# Shaping a nanobody against a Serratia DUF1330 protein

The target is a DUF1330 domain-containing protein from Serratia.

Target sequence: MTAYVIFIREKTLDQSEMDIYAEKITSTLPNVPIQMLSAYSRLEVFEGETPEGVVLFSFPTLEDAKVWYYSEAYQSVVKHRHAGATYRGFVVEGVT

Starting nanobody, numbered sequentially along the chain: EVQLVESGGGLVQAGGSLRLSCVASGIKLSTTALAWYRQPPGNERDWVATIYLGATNYADSVKGRFTVSRDNAKNTLYLQMNSLEPEDTATYYCWDPFRRIWGQGTLVTVSS

Predicted starting complex, target first:
Amino acid sequence: MTAYVIFIREKTLDQSEMDIYAEKITSTLPNVPIQMLSAYSRLEVFEGETPEGVVLFSFPTLEDAKVWYYSEAYQSVVKHRHAGATYRGFVVEGVT
Amino acid sequence: EVQLVESGGGLVQAGGSLRLSCVASGIKLSTTALAWYRQPPGNERDWVATIYLGATNYADSVKGRFTVSRDNAKNTLYLQMNSLEPEDTATYYCWDPFRRIWGQGTLVTVSS
């Protein structure tokens, strides 16, 4: 039901591109049913390599998350995130 | 150039209060999560508090005594520290996790 989007920032390549992404991302959010749950907050590693940071947010449905990610608005700015850092990104459906 | 500069540290008696400031330049604080950390003498940096979009979280050891806040007009992060104990003695740092930058730190010494 609820969908959770997770972006794991592994390595910064170009912080100036990340800064451009941060400035432009807010224009992709009006009328998007996104809820920010964690943004580069404190993390503790139980297993594996330490990431630079994690972003976690939710949508009411998995389809809502996909509509946002593949939207023309987000896709026009995501190139800055890809140029700025390596990530692993995915969406998972919650139990409720 | 992006910089974080802490101030407000000093020597204070147990039970006293201090307010730390972290002034940012080159970034807008309103768009990022920010944190306070502290490093007691001879120890690792410990998380103290986080603020993001008005939401705050605190380490158990400081809950009820410390308050983190932000003044977006002054681009400044604050840490209000009340009921200070000798165990609060540390260098206090502000941290921008998005840009992965630390301030220079400000020393707080709590005497008994």

All structures here are predicted, and each effect on binding is inferred from their interface scores rather than measured.

## Step 1: F98E

Q: What happens when F98, in the binder's CDR3, becomes glutamate?

A: The variant is inferior by the score, so the starting design remains the incumbent, the best so far. F98 rests against target Y40 and the helix residues M18 and A22, while its backbone hydrogen-bonds to target R9. With glutamate, no reliable pose emerges. A charged group probably suits this largely nonpolar patch poorly.

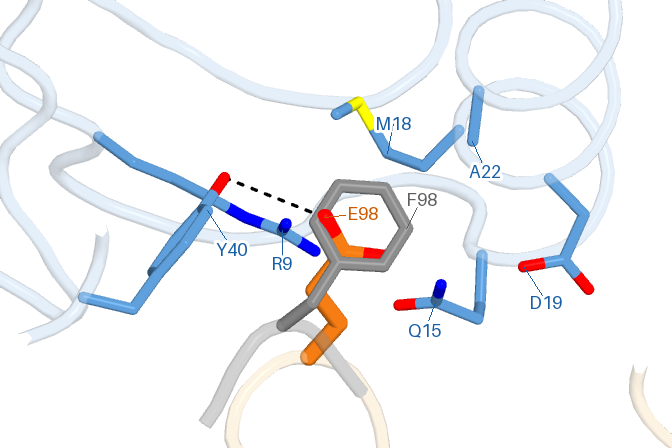
F98E among target R9, M18, A22 and Y40, with the old side chain gray, the new one orange and the target's residues blue. Here and below, any dashes link polar atoms that lie close in one sampled model; a bond that most other predictions lack is treated as absent in the text.

## Step 2: Y52N/F98W

Q: How does asparagine in CDR2 fare alongside a larger ring in CDR3?

A: The pair is superior by the score and becomes the incumbent. Y52 lay against target M36 and A39, whereas N52 hydrogen-bonds to target S41 and the backbone of A39. W98 keeps phenylalanine's contacts, reaches target Y21, and adds hydrogen bonds to Q15 and D19.

The pose shifts, bringing binder T32 against target A39 and Y40 and giving binder A33 a backbone-to-backbone hydrogen bond with A39. Neither swap can be credited alone.

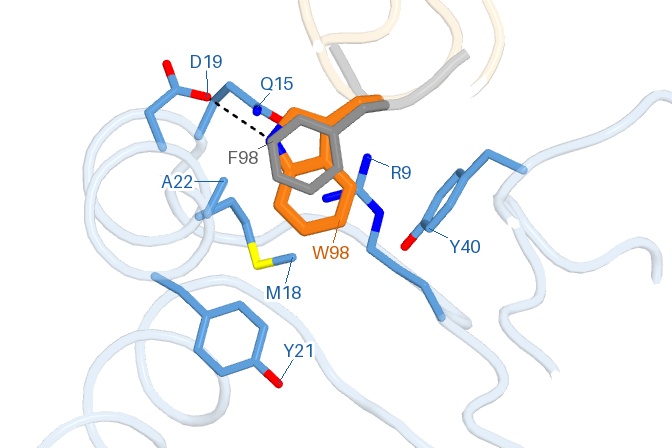
F98W with target R9, Q15, M18, D19, Y21, A22 and Y40.

## Step 3: N52I/W98F

Q: What if position 52 takes isoleucine while 98 returns to phenylalanine?

A: By the score, this is far inferior, and the binder has no convincing placement. Isoleucine's hydrocarbon side chain cannot make asparagine's hydrogen bonds, and phenylalanine lacks tryptophan's ring NH. The starting design did dock with F98, which casts more suspicion on I52.

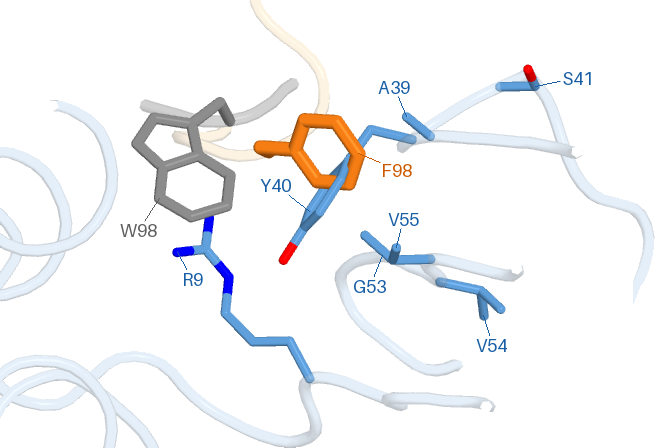
W98F near target R9, A39, Y40 and S41, with the variant laid onto the earlier design's pose.

## Step 4: N52I/R100Y

Q: And if isoleucine at 52 comes with tyrosine at CDR3 position 100?

A: The result is far inferior by the score. No dependable complex is predicted. In the incumbent, binder R100 lies against target E52, a strand residue, and forms a salt bridge with it. Tyrosine removes that charge pairing while isoleucine removes the polar group facing target A39 and S41, so either could be responsible.

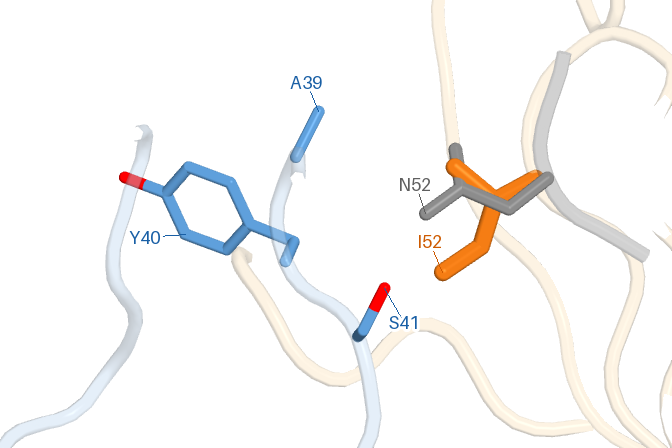
N52I beside target A39, Y40 and S41, with the variant superimposed on the earlier design's pose.

## Step 5: T32G/N52F

Q: What comes of glycine in CDR1 together with phenylalanine in CDR2?

A: The score rates this inferior to the incumbent. G32 has no side chain to maintain threonine's contacts with target A39 and Y40. F52 trades hydrogen bonds for packing on target M36 and A39, much like the original tyrosine. As the binder shifts, its A33 loses the backbone bond to A39 and its L53 leaves M36. The ring apparently cannot make up for these losses.

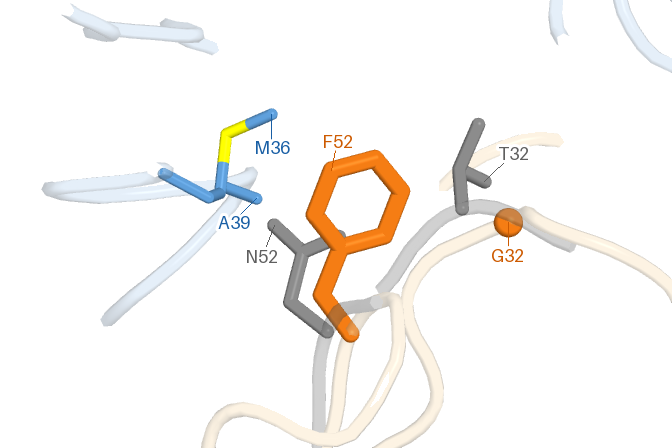
T32G/N52F near target M36 and A39, with the old binder laid onto the new pose.

## Step 6: A33L

Q: How does leucine do in place of alanine at CDR1 position 33?

A: It is far inferior by the score. Binder A33 touches target Y40 and sits close enough to A39 for their backbones to hydrogen-bond. With leucine the pose becomes uncertain, plausibly because so close an approach leaves no room for a branched side chain.

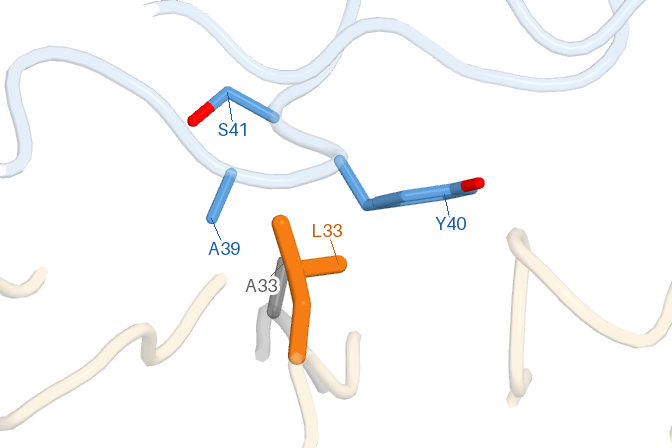
A33L next to target A39, Y40 and S41, with the variant placed on the earlier design's pose.

## Step 7: R100H

Q: What does histidine do at position 100?

A: This swap proves far inferior by the score. H100 still touches target E52, but it is shorter and mostly uncharged, and the salt bridge disappears. The pose also moves, separating binder T32 from target Y40, A33 from the backbone of A39, and W98 from Y21. Arginine's reach and charge seem to help position the whole binder.

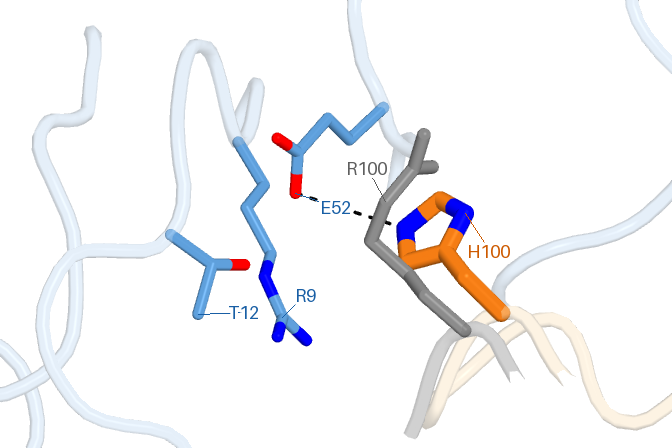
R100H with target R9, T12 and E52.

## Step 8: P97G

Q: What follows when CDR3's proline becomes glycine?

A: The variant is superior by the score and takes over as incumbent. P97 leaned on target Y40, while G97 makes no lasting contact. Binder R100 gains a hydrogen bond to the backbone of target E52, but T32 leaves Y40, and the backbone bonds from binder A33 to A39 and W98 to Q15 vanish.

These contacts do not readily explain the gain. Glycine may let the loop settle in a way that proline's rigid ring prevents.

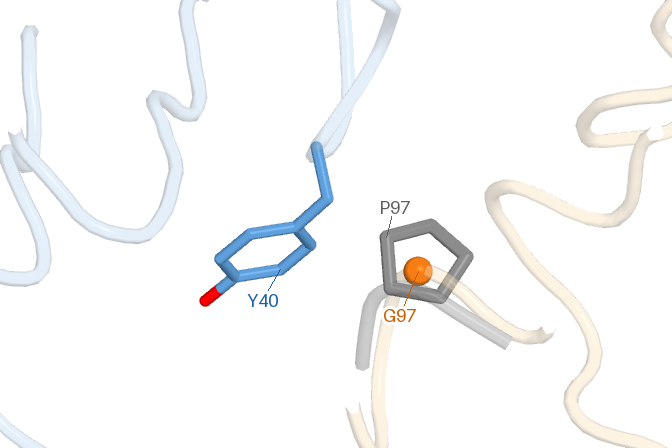
P97G beside target Y40.

## Step 9: T32Y/W98F

Q: How does tyrosine at 32 fare with phenylalanine restored at 98?

A: Superior by the score, this combination is the new incumbent. T32 touched only target A39, and the larger Y32 covers Y40 too, although binder A33 loses its contact with Y40. F98 gives up tryptophan's hydrogen bond to target D19 but still meets R9, M18, A22 and Y40.

The D19 bond is thus dispensable here. Wider packing by Y32 may explain the gain, though the swaps are not separated.

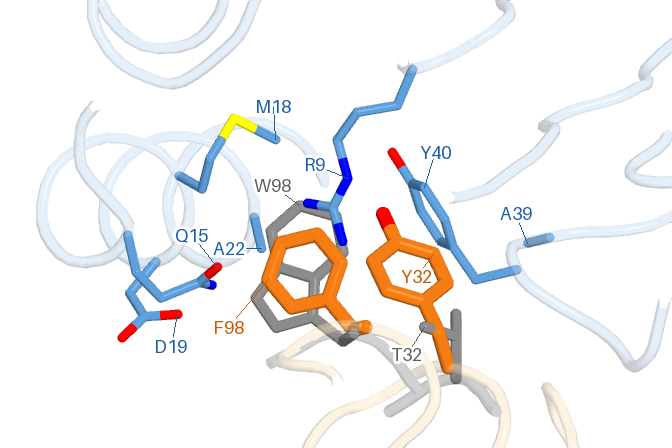
T32Y/W98F with target R9, M18, D19, A22, A39 and Y40.

## Step 10: F98R/R100S

Q: What if CDR3 has arginine at 98 and serine at 100?

A: The design comes out far inferior by the score. Its placement on the target is unresolved. R98 would bring charge to the patch formed by target M18, A22 and Y40, close to the positive R9. Serine is probably too short to replace arginine against target E52. Both could contribute.

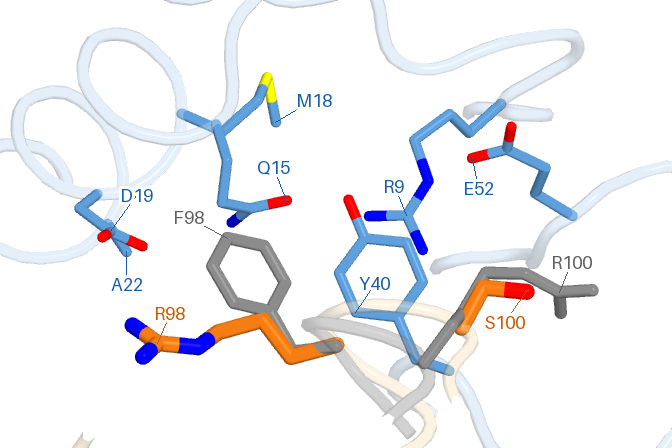
F98R/R100S with target R9, M18, A22, Y40 and E52.

## Step 11: F98L

Q: How does leucine compare with phenylalanine at 98?

A: Leucine is far inferior by the score. It keeps the backbone bond to target R9, adds one to Q15, and still touches A22 and Y40, but no longer reaches M18. Being hydrophobic is apparently not enough, and a broad, flat ring may be needed to span this patch.

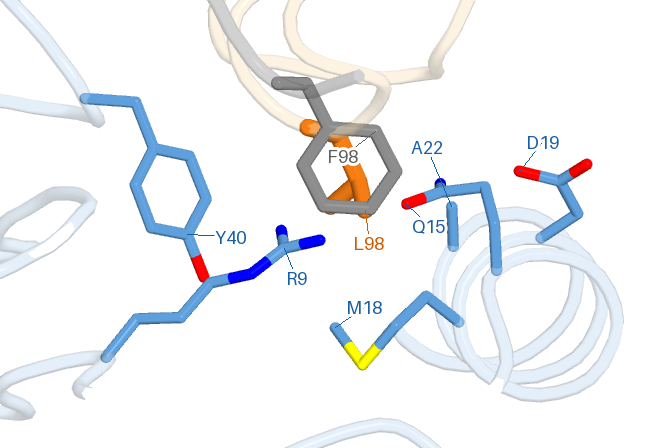
F98L among target R9, Q15, M18, A22 and Y40.

## Step 12: R99Q/R100H

Q: What happens when these neighboring CDR3 arginines become glutamine and histidine?

A: The score puts the variant far below the incumbent, an inferior design with no trustworthy pose. Binder R99 lay along target Q15 and formed a salt bridge with D19, while R100 engaged E52. Both acidic residues lose a positive partner. Since R100H alone was costly in step 7, the share due to R99Q is unknown.

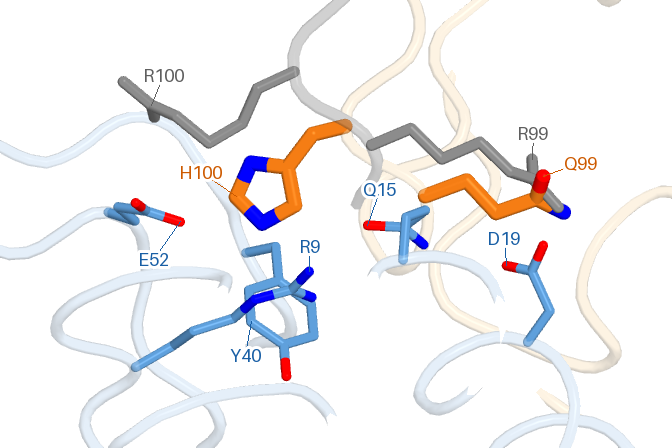
R99Q/R100H with target R9, Q15, D19, Y40 and E52.

## Step 13: F98S/R100N

Q: How do small polar residues fare at 98 and 100?

A: Together they are far inferior by the score. S98 retains the backbone bond to target R9 and contact with Y40, but leaves M18 and A22. N100 loses target E52 and only grazes R9. Binder A33 and W95 now touch target S41, which seems poor compensation.

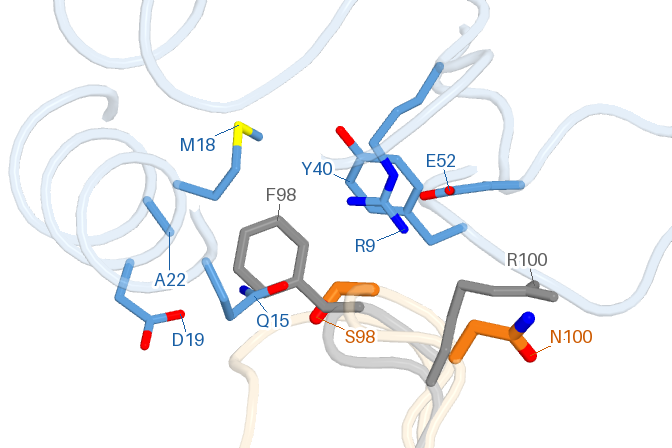
F98S/R100N with target R9, M18, A22, Y40 and E52.

## Step 14: G97N

Q: What does asparagine bring to position 97?

A: It gives a design that is inferior by the score. G97 scarcely brushes target R9 and Y40, whereas N97 hydrogen-bonds to the backbone of Y40. The extra bond cannot explain a decline, but the loop may depend on glycine's smallness or flexibility.

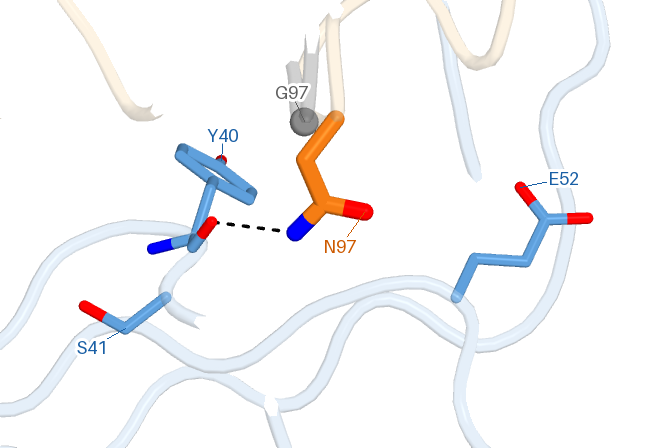
G97N near target Y40, S41 and E52.

## Step 15: N52I/G54F

Q: What if CDR2 takes isoleucine at 52 and phenylalanine at 54?

A: By the score, the pair is inferior. I52 replaces asparagine's hydrogen bonds with packing on target M36, S38 and A39. F54 reaches M36, where glycine had no stable contact.

In the shifted pose, binder T31 hydrogen-bonds to the backbone of target A22, and Y32 meets A22 and I25. However, the framework's W47 leaves target R42, and binder R99 leaves Q15. The new packing seems to come at the expense of a better arrangement.

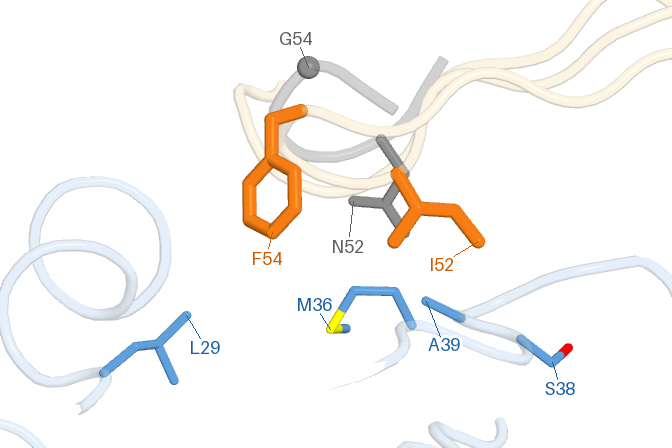
N52I/G54F near target L29, M36, S38 and A39, with the old binder laid onto the new pose.

## Step 16: F98Q

Q: How does glutamine do at position 98?

A: The swap is inferior by the score. Q98 preserves the backbone bond to target R9 and touches Y40, but loses M18 and A22, again suggesting that the ring matters. The contacts do not explain why glutamine costs less than leucine.

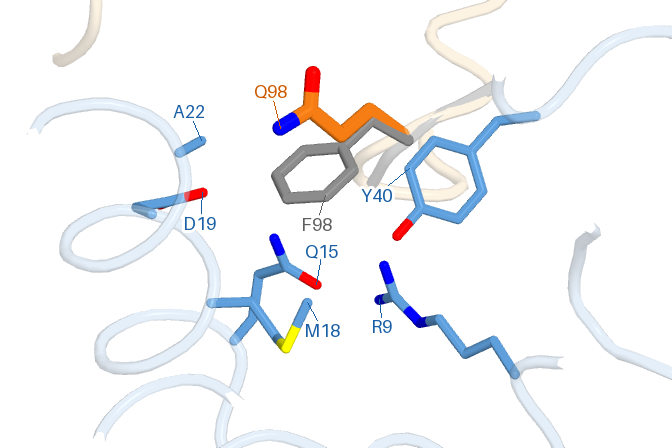
F98Q among target R9, M18, A22 and Y40.

## Step 17: G97W

Q: What results from tryptophan at position 97?

A: This design is far inferior by the score. Where glycine made almost no contact, W97 presses against the target loop of Y40, S41 and R42. Its bulk may crowd the interface or distort CDR3, which would fit glycine also outperforming proline and asparagine.

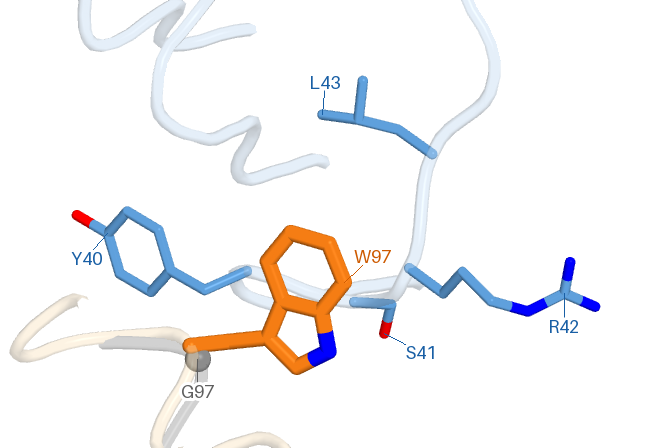
G97W against target Y40, S41, R42 and L43.

## The resulting design

The best design overall comes from step 9 and differs from the start by T32Y/Y52N/P97G. It is far superior to the start by the score, with moderate confidence in its predicted interface.

Final sequence: EVQLVESGGGLVQAGGSLRLSCVASGIKLSTYALAWYRQPPGNERDWVATINLGATNYADSVKGRFTVSRDNAKNTLYLQMNSLEPEDTATYYCWDGFRRIWGQGTLVTVSS

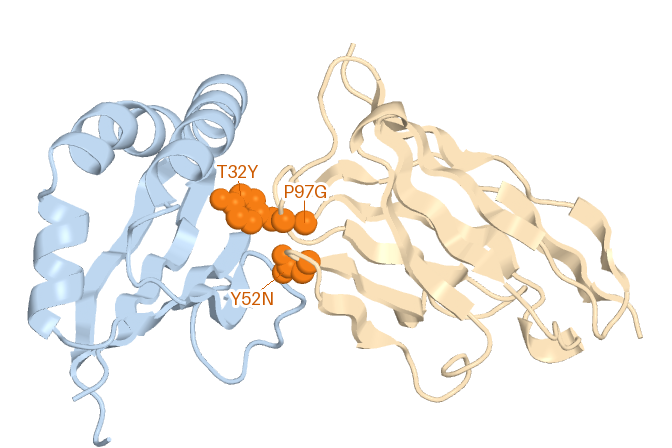
The whole final complex, with the target pale blue, the binder pale orange and the side chains that differ from the start as orange spheres.

## What this target wants from a binder

The predictions favor an aromatic ring at binder position 98, spanning target M18, A22 and Y40 while its backbone bonds to R9. Phenylalanine and tryptophan both serve. Beside it they favor glycine at 97 and arginine at 100, facing target E52. Binder R99 complements target D19, though its value is never isolated.

Around target A39, Y40 and S41, the favored design uses tyrosine at 32 for packing, a small alanine at 33, and asparagine at 52 for hydrogen bonds. The evidence for 32 and 52 comes only from paired swaps. Binder L53 on target M36 and W47 on R42 complete the interface.

The predictions argue against bulk at 33 or 97, nonaromatic residues at 98, replacing R100, and probably hydrophobic replacements for N52. Extra contacts alone do not promise stronger predicted binding.